The starting design is an antibody Fv that sits against the strands and adjoining loops of its target, the putative oocyte-secreted protein 1 homolog from Eutheria.

Target sequence: MKTILGFKGLFYLHSLIWTCAGDWSAIQVHCTQFWFFARIKPTIFYNLYVNPDEVFLGDGCHVTHVLPNVYYEFFYHPHDCGIVTQPLQEVLLLKTKIRYISRDSTVRSEMPLSCVVHKQKCQ

Starting design: VH: QVQLQQSGPRLVRPSQTLSLTCAISGDSVSSKIALWSWIRQSPSRGLEWLGRTYLNQKWRNDYAVSVKSRITVNPDTSRNQFTLQLNSVTPEDTALYYCARLYVGDFIFAFDYWGQGTLVTVSS VL: QSALTQPASVSGSPGQSITISCTGTSSNIGRVDTVSWYQQHPDKAPKVLLYDVSKRPSGVSSRFSGSKSGNTASLTISGLQAEDQADYHCSSFSIEEPAVFGGGTKLTVL

Predicted starting complex, target first:
């Protein structure tokens, strides 16, 4: 089968490879065993300006705080939003994603997130 | 402007329950970016965080290990306030009690508003 | 015993600079930038002075600055004034507790 180069590159390759979902400089993540915090710019997804009601953390958690035209923030417990907890030797890895769903549900995008929580040392 | 106004008895007998109320104006106890906290202060212990209540998907509480078996912090959404109950008090619970808001919006994560303080004496 | 260690007292003369240290561990100050400082005048509630190590709320003088290195956060007051005489408290998060405080530092302006 011959691939045709299109507007967004190769159609078949675009379907088979993970493209960069967004601008990593537009996101800040912080976590402890008590919270997961993410701050994003409305321009986090290339070629989109997202509204607060169109972006979600994990399995559907809404924006918790809006600074208009500056940032959207998510503040949730690490056990919420479908955040996946993966224990490792001395750390706890929290994995989730930021999801964009347009209001008419026709455009969807996502950006994976992770955050490391260092475990308590015995002393 | 956010204001926290405390009320409650200033003298409590040993083995009784200490109860304090913190009324909120200028914000809602149901705020998604505020954690409503109790902190006490004594000469021997300095500032000591006791516990908090907040709304994050559901009402949640966190309590300091030192008082976890005796403390309850509850919201009252109809009166826009939150309360502290500390059971089985001893003279070592004598302290100046503060309510405070831990604000997490804009990544502040600091106690930006405090009540006026209530000096509670535990004595017979 | 406080989870964060501060000197019990510091002193300085008007116009000088002073620094108050707040030493924790790798489980609190050494791990996070959620460090805050509070000023408390006699018979008054604490008032937030700095957050996020070094950021000032609106209305707080630029004479107050903060920094962090390793497990130690520092509050610096430049151009010391009589009204700066107060108690100063640091706070951070801990693995074991959602919030921990230092023991407090009494600043005397000579």
């Amino acid at each position: 089968m011959k691939t045709i180069l299109g507007f967004k590159g190769l159609f078949y390759l675009h379907s088979l490879i993970w493209t960069c979902a967004g601008d990593w400089s537009a996101i800040q993540v912080h976590c402890t065993q008590f919270w997961f915090f993410a701050r994003i710019k409305p321009t986090i997804f290339y070629n989109l300006y997202v509204n607060p009601d169109e972006v979600f953390l994990g399995d559907g958690c809404h924006v918790t705080h809006v600074l208009p035209n500056v940032y959207y923030e998510f503040f949730y417990h690490p056990h919420d939003c479908g955040i996946v907890t993966q224990p490792l030797q001395e750390v706890l890895l929290l994995k989730t994603k930021i999801r964009y769903i347009s209001r008419d549900s026709t455009v969807r995008s996502e950006m994976p997130l992770s955050c490391v929580v260092h475990k308590q040392k015995c002393q | 402007q956010v204001q926290l106004q405390q009320s409650g008895p200033r003298l409590v007998r040993p083995s009784q329950t200490l109860s304090l109320t913190c009324a909120i104006s200028g914000d809602s106890v149901s705020s998604k970016i505020a954690l409503w906290s109790w902190i006490r202060q004594s000469p021997s212990r300095g500032l000591e965080w006791l516990g908090r209540t907040y709304l994050n998907q559901k009402w949640r509480n966190d309590y300091a290990v030192s008082v976890k078996s005796r403390i309850t912090v509850n919201p009252d959404t109809s009166r826009n306030q939150f309360t502290l109950q500390l059971n089985s008090v001893t003279p070592e619970d004598t302290a100046l009690y503060y309510c405070a808001r831990l604000y997490v919006g804009d990544f502040i994560f600091a106690f930006d508003y405090w009540g006026q303080g209530t000096l509670v004496t535990v004595s017979s | 015993q406080s989870a964060l260690t501060q000197p019990a007292s510091v002193s300085g003369s008007p116009g000088q600079s002073i620094t108050i240290s707040c030493t924790g561990t790798s489980s609190n100050i050494g791990r996070v930038d959620t460090v805050s400082w509070y000023q408390q005048h006699p018979d008054k509630a604490p008032k937030v002075l700095l957050y996020d190590v070094s950021k000032r709320p609106s209305g707080v003088s630029s004479r107050f600055s903060g920094s962090k290195s390793g497990n130690t956060a520092s509050l610096t007051i430049s151009g010391l004034q009589a009204e700066d005489q107060a108690d100063y408290h640091c706070s951070s998060f801990s693995i074991e507790e959602p919030a921990v405080f230092g023991g407090g530092t009494k600043l005397t302006v000579l």

Every structure and every change in binding described here is predicted rather than measured. Binder residues carry H: or L: for the heavy or light chain, target residues have no prefix, and numbering runs sequentially along each chain.

From CDR-H3, H:Phe107 and H:Phe109 cover an aromatic patch made of His30, Trp35, Phe37 and Phe75. Salt bridges join H:Asp106 to Arg39 and H:Arg60 to Asp80, while CDR-L3 lies along Gln33, Phe34 and Trp35. This design is the first incumbent, the one a variant must beat.

H:Gly105 grazes His65 and Glu73, and L:Phe93 rests on Trp35. Is a colleague right to expect weaker binding from H:Gly105Phe with L:Phe93Ile? Yes, predicted binding is far weaker. No reliable pose emerges, so contacts cannot explain the loss, and neither swap can be blamed alone.

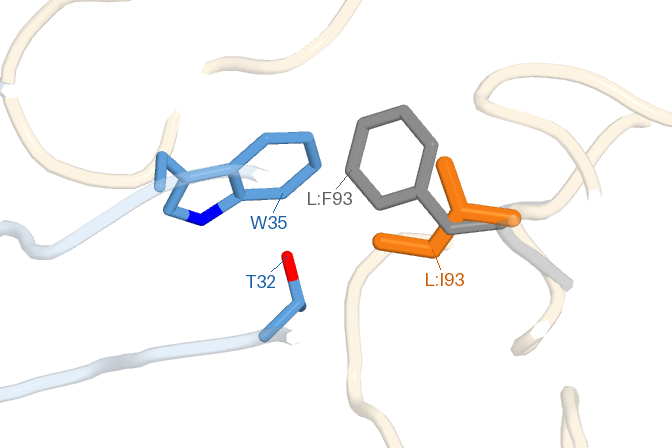
L:Phe93Ile is overlaid on the earlier pose, with the old side chain gray, the new one orange, and the target's Thr32 and Trp35 blue. These views use one predicted model apiece and draw its polar contacts as dashes; the text counts only contacts that most of the models share.

H:Leu35, in CDR-H1, leans against Phe75. What does H:Leu35Phe do to affinity? It sharply lowers the predicted affinity. The variant cannot be placed with confidence, and one guess is that a rigid ring is too bulky for the space leucine fills.

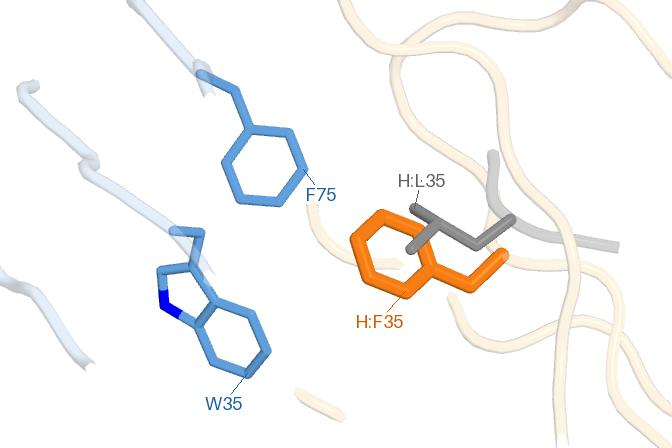
H:Leu35Phe is shown with the target's Trp35 and Phe75.

L:Ile95, in CDR-L3, makes a backbone hydrogen bond to Gln33. If you introduce L:Ile95Gln, does binding go down? No, it is predicted to rise greatly, and this variant becomes the incumbent. Glutamine keeps the bond to Gln33, adds one to the backbone of Val116 and lies against Val117. Elsewhere, H:Leu35 and H:Arg52 now meet Trp35, and H:Phe109 meets His30. The amide probably helps by pairing with exposed target backbone, which isoleucine's side chain cannot do.

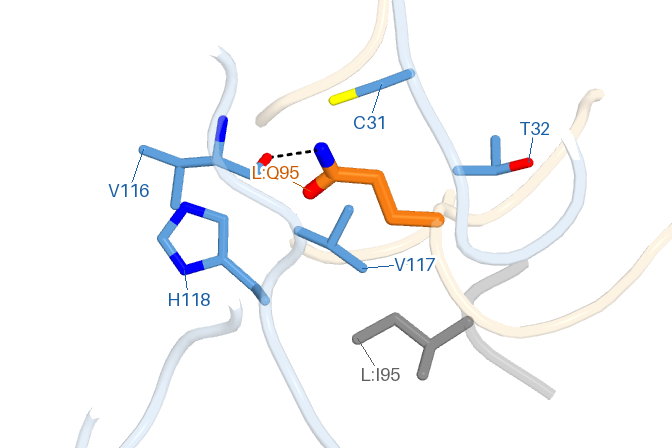
L:Ile95Gln is shown with the target's Thr32, Val116, Val117 and His118, the old binder overlaid on the new pose.

L:Phe93, also in CDR-L3, still sets its ring against Trp35. Is it true that L:Phe93Asn binds more poorly than the incumbent? Yes, far more poorly in the prediction. Asparagine still touches Trp35, but H:Arg52 loses its contact there. A short amide likely covers the indole less well than a ring does.

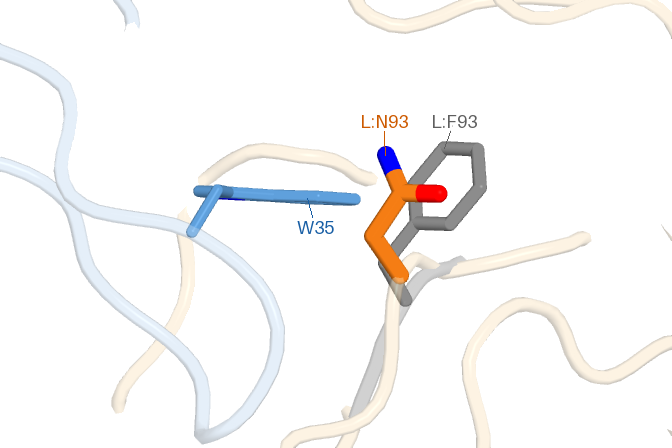
L:Phe93Asn is shown beside the target's Trp35.

H:Phe109 nestles among His30, Trp35, Phe37 and Phe75. What happens to affinity when H:Phe109Tyr adds a hydroxyl? Computed affinity falls steeply. There is no dependable pose to inspect, but this largely nonpolar site may offer the hydroxyl neither room nor a partner.

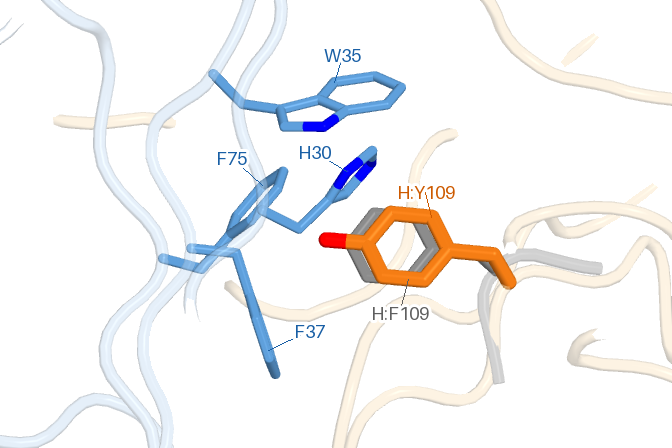
H:Phe109Tyr is overlaid on the earlier pose among the target's His30, Trp35, Phe37 and Phe75.

H:Tyr103, in CDR-H3, only brushes His65. So does binding drop with H:Tyr103Ser? Yes, the predicted drop is large. Serine makes no lasting contact with the target, and H:Phe109 comes away from Phe75. The tyrosine may brace the loop, so that its importance exceeds its own slight contact.

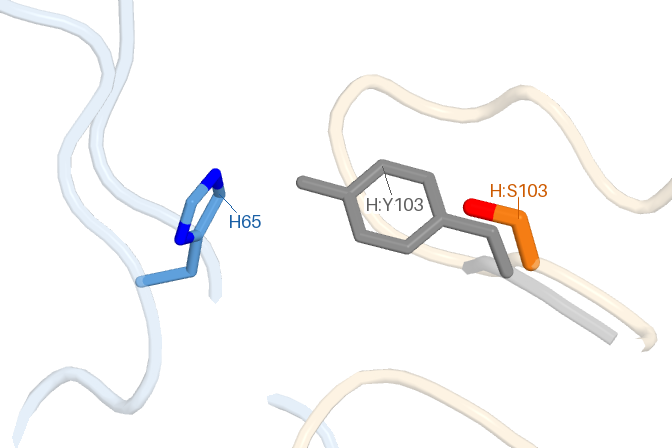
H:Tyr103Ser is shown near the target's His65.

Back in the aromatic patch, where H:Phe109 meets His30, Trp35, Phe37 and Phe75, would you agree with a colleague who expects H:Phe109Arg to weaken binding? The prediction agrees, by a wide margin. The complex has no trustworthy pose, but burying a flexible, charged side chain among these rings is plausibly costly.

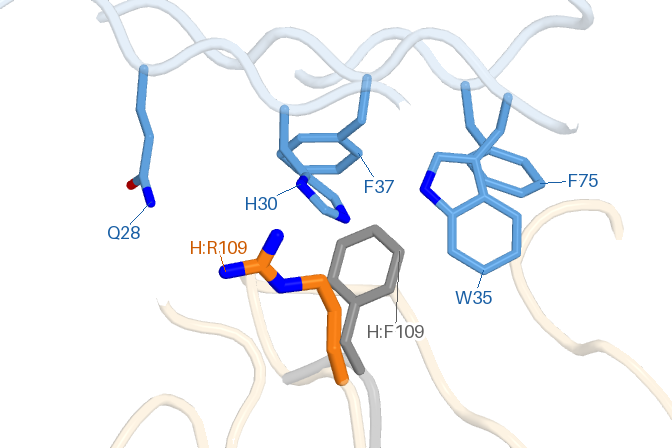
H:Phe109Arg is overlaid on the earlier pose with the target's Gln28, His30, Trp35, Phe37 and Phe75.

L:Phe93 contacts Trp35, whereas L:Ala99 has no stable contact with the target. What do L:Phe93Glu and L:Ala99Asn together do to affinity? They raise the modelled affinity, and both join L:Gln95 in the incumbent. Glutamate lies against Trp35 and hydrogen-bonds to it, while L:Asn99 still finds no steady partner on the target. H:Lys32 and H:Ile33 gain Thr64 and H:Phe107 gains Trp35, although H:Leu35 and H:Arg52 leave Trp35 and H:Asp62 leaves Phe34. Glutamate may reach the indole NH where the shorter asparagine at L:93 cannot, but the credit belongs to the pair.

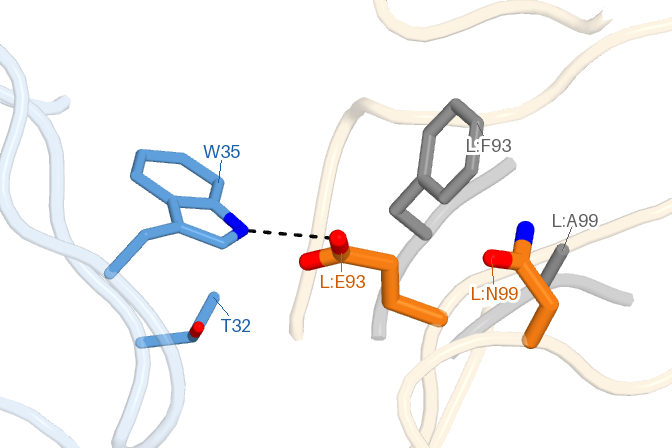
L:Phe93Glu and L:Ala99Asn are shown with the target's Thr32 and Trp35.

H:Gln57, in CDR-H2, sits against Tyr76 and Asp80, and L:Glu96, in CDR-L3, hydrogen-bonds to Gln120. If you introduce H:Gln57Phe and L:Glu96Asp, does binding go down? Yes, predicted binding drops. The new ring contacts Cys61 and Asp80, while the shorter aspartate loses Gln120 and merely skims Gln33 and Phe34. The lost hydrogen bond or the nonpolar ring beside an acid could each contribute.

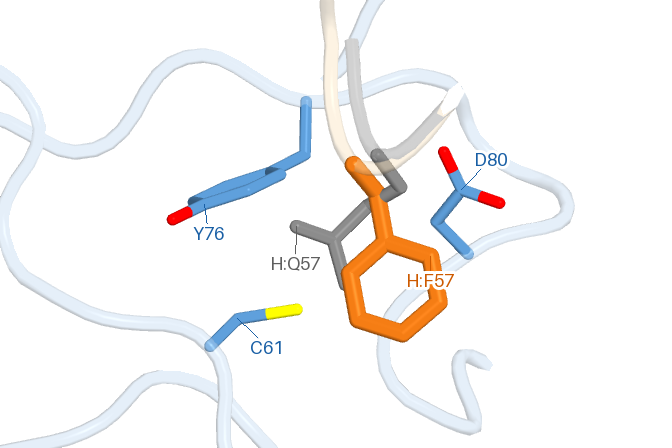
H:Gln57Phe is shown with the target's Cys61, Tyr76 and Asp80.

H:Asn56, in CDR-H2, hydrogen-bonds to the backbone of Phe75 and His77 and touches Tyr76. Is a colleague's suspicion that H:Asn56Gly binds more poorly borne out? No, it is predicted to bind more strongly, and the swap joins the incumbent. Glycine hardly reaches Tyr76 and Asp80, but neighbouring H:Gln57 trades Tyr76 for a hydrogen bond to Asp59, contact with Cys61 and a backbone hydrogen bond to Asp80. Glycine's small size and flexibility may let the loop settle into a better position.

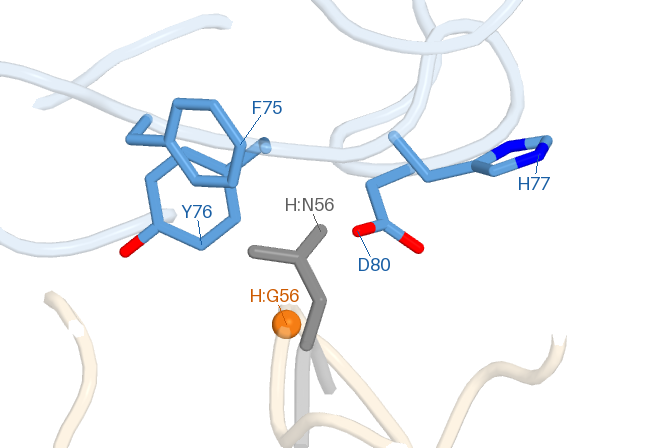
H:Asn56Gly is shown with the target's Phe75, Tyr76, His77 and Asp80.

H:Arg60, in CDR-H2, lies on His77 and pairs with Asp80, while L:Arg31, in CDR-L1, hydrogen-bonds to the backbone of His118. How does affinity respond to H:Arg60Glu with L:Arg31Lys? It falls in the prediction. Glutamate keeps His77 but puts a negative charge near Asp80, lysine touches His118 without the hydrogen bond, and H:Gln57 regains Tyr76. Turning a salt bridge into repulsion is the likelier cause, though the swaps are not separated.

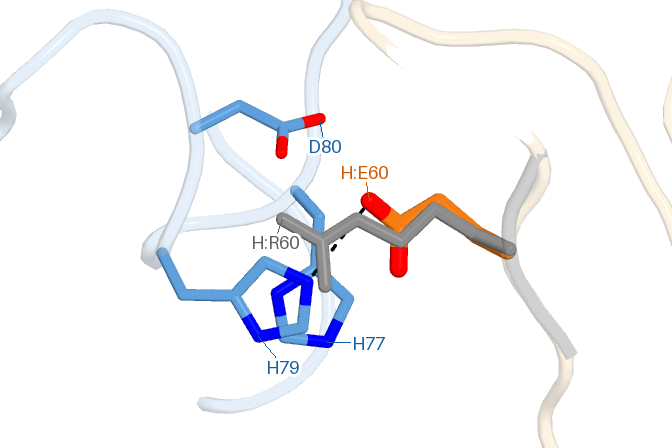
H:Arg60Glu is shown with the target's His77, His79 and Asp80.

H:Asp106 makes backbone hydrogen bonds to Arg39 and Glu73 and touches Leu67, its charge attracting Arg39 but opposing Glu73. L:Thr34, in CDR-L1, just grazes Trp35. Does binding go down with H:Asp106His and L:Thr34Lys? No, computed binding holds about steady, and the incumbent stays. Histidine keeps the backbone bonds and Leu67, and both touches and hydrogen-bonds to His65. The lysine has no lasting target contact, while L:Arg31 gains a hydrogen bond to Gln33. New contacts and relief from repulsion may offset the lost salt bridge.

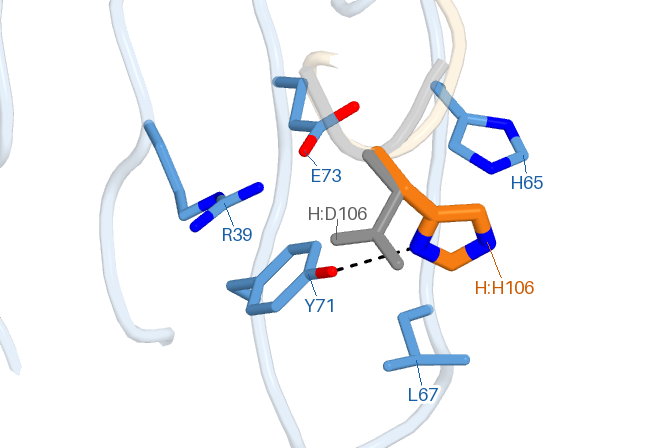
H:Asp106His is shown with the target's Arg39, His65, Leu67 and Glu73.

In the incumbent, H:Arg60 engages His77 and Asp80, and H:Phe109 rests on Trp35 and Phe75. Is it true that H:Arg60Lys with H:Phe109Tyr binds less well? Yes, predicted binding is weaker. Lysine preserves both the His77 contact and the salt bridge, but tyrosine loses Phe75, and H:Phe107 loses His30. Suspicion falls mainly on the tyrosine, which also hurts on its own in an earlier incumbent.

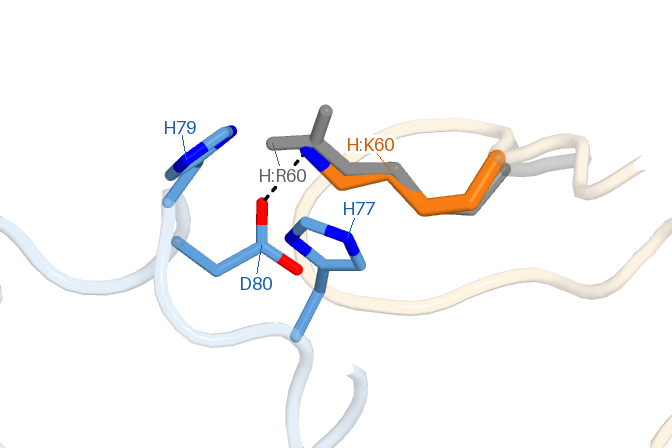
H:Arg60Lys is shown with the target's His77, His79 and Asp80.

L:Arg31 still hydrogen-bonds to the backbone of His118. What does L:Arg31Thr do to affinity? Nothing meaningful is predicted, so the swap is not kept. Threonine scarcely reaches His118, but L:Gln95 picks up Thr32 and L:Glu96 settles against Gln120. Either these contacts compensate or the arginine's bond is worth little.

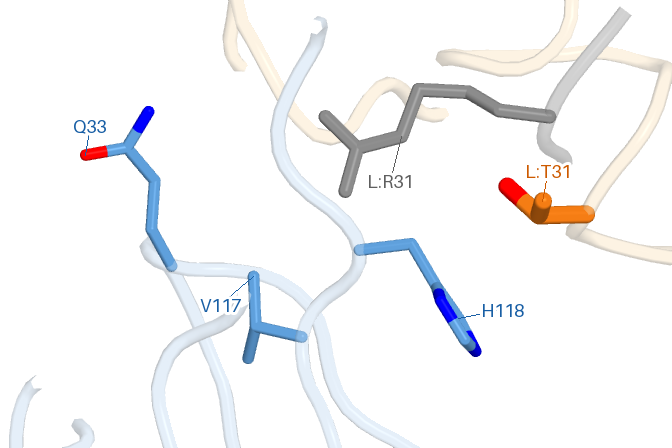
L:Arg31Thr is shown with the target's Gln33, Val117 and His118.

The best design overall carries H:Asn56Gly, L:Phe93Glu, L:Ile95Gln and L:Ala99Asn. It is predicted to bind far better than the start, with a confidently modelled interface.

Final design: VH: QVQLQQSGPRLVRPSQTLSLTCAISGDSVSSKIALWSWIRQSPSRGLEWLGRTYLGQKWRNDYAVSVKSRITVNPDTSRNQFTLQLNSVTPEDTALYYCARLYVGDFIFAFDYWGQGTLVTVSS VL: QSALTQPASVSGSPGQSITISCTGTSSNIGRVDTVSWYQQHPDKAPKVLLYDVSKRPSGVSSRFSGSKSGNTASLTISGLQAEDQADYHCSSESQEEPNVFGGGTKLTVL

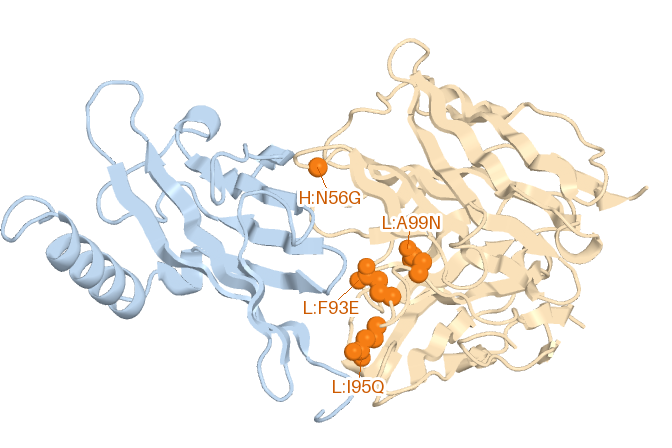
The whole final complex is shown with the target pale blue, the binder pale orange and the side chains that differ from the start as orange spheres.

The predictions favor a binder that covers the target's aromatic patch with closely fitted nonpolar side chains: H:Phe109 on Trp35 and Phe75, H:Phe107 on His30, Trp35 and Phe37, and H:Leu35 on Phe75, with H:Tyr103 probably supporting CDR-H3.

Around that core, they favor polar groups with enough reach. These are glutamine at L:95, which ends up bonded through the backbone to Gln33 and resting on Lys119, glutamate at L:93 against Trp35 when accompanied by L:Asn99, and a positive charge at H:60 facing Asp80. Glycine is preferred at H:56, with H:Gln57 bonding to Asp59, Asp80 and Cys81. L:31 appears more tolerant, as does H:106 in the one pairing tried.

They disfavor a hydroxyl or positive charge at H:109, a ring at H:35, serine at H:103, asparagine at L:93 and, most likely, an acid at H:60 beside the target's Asp80.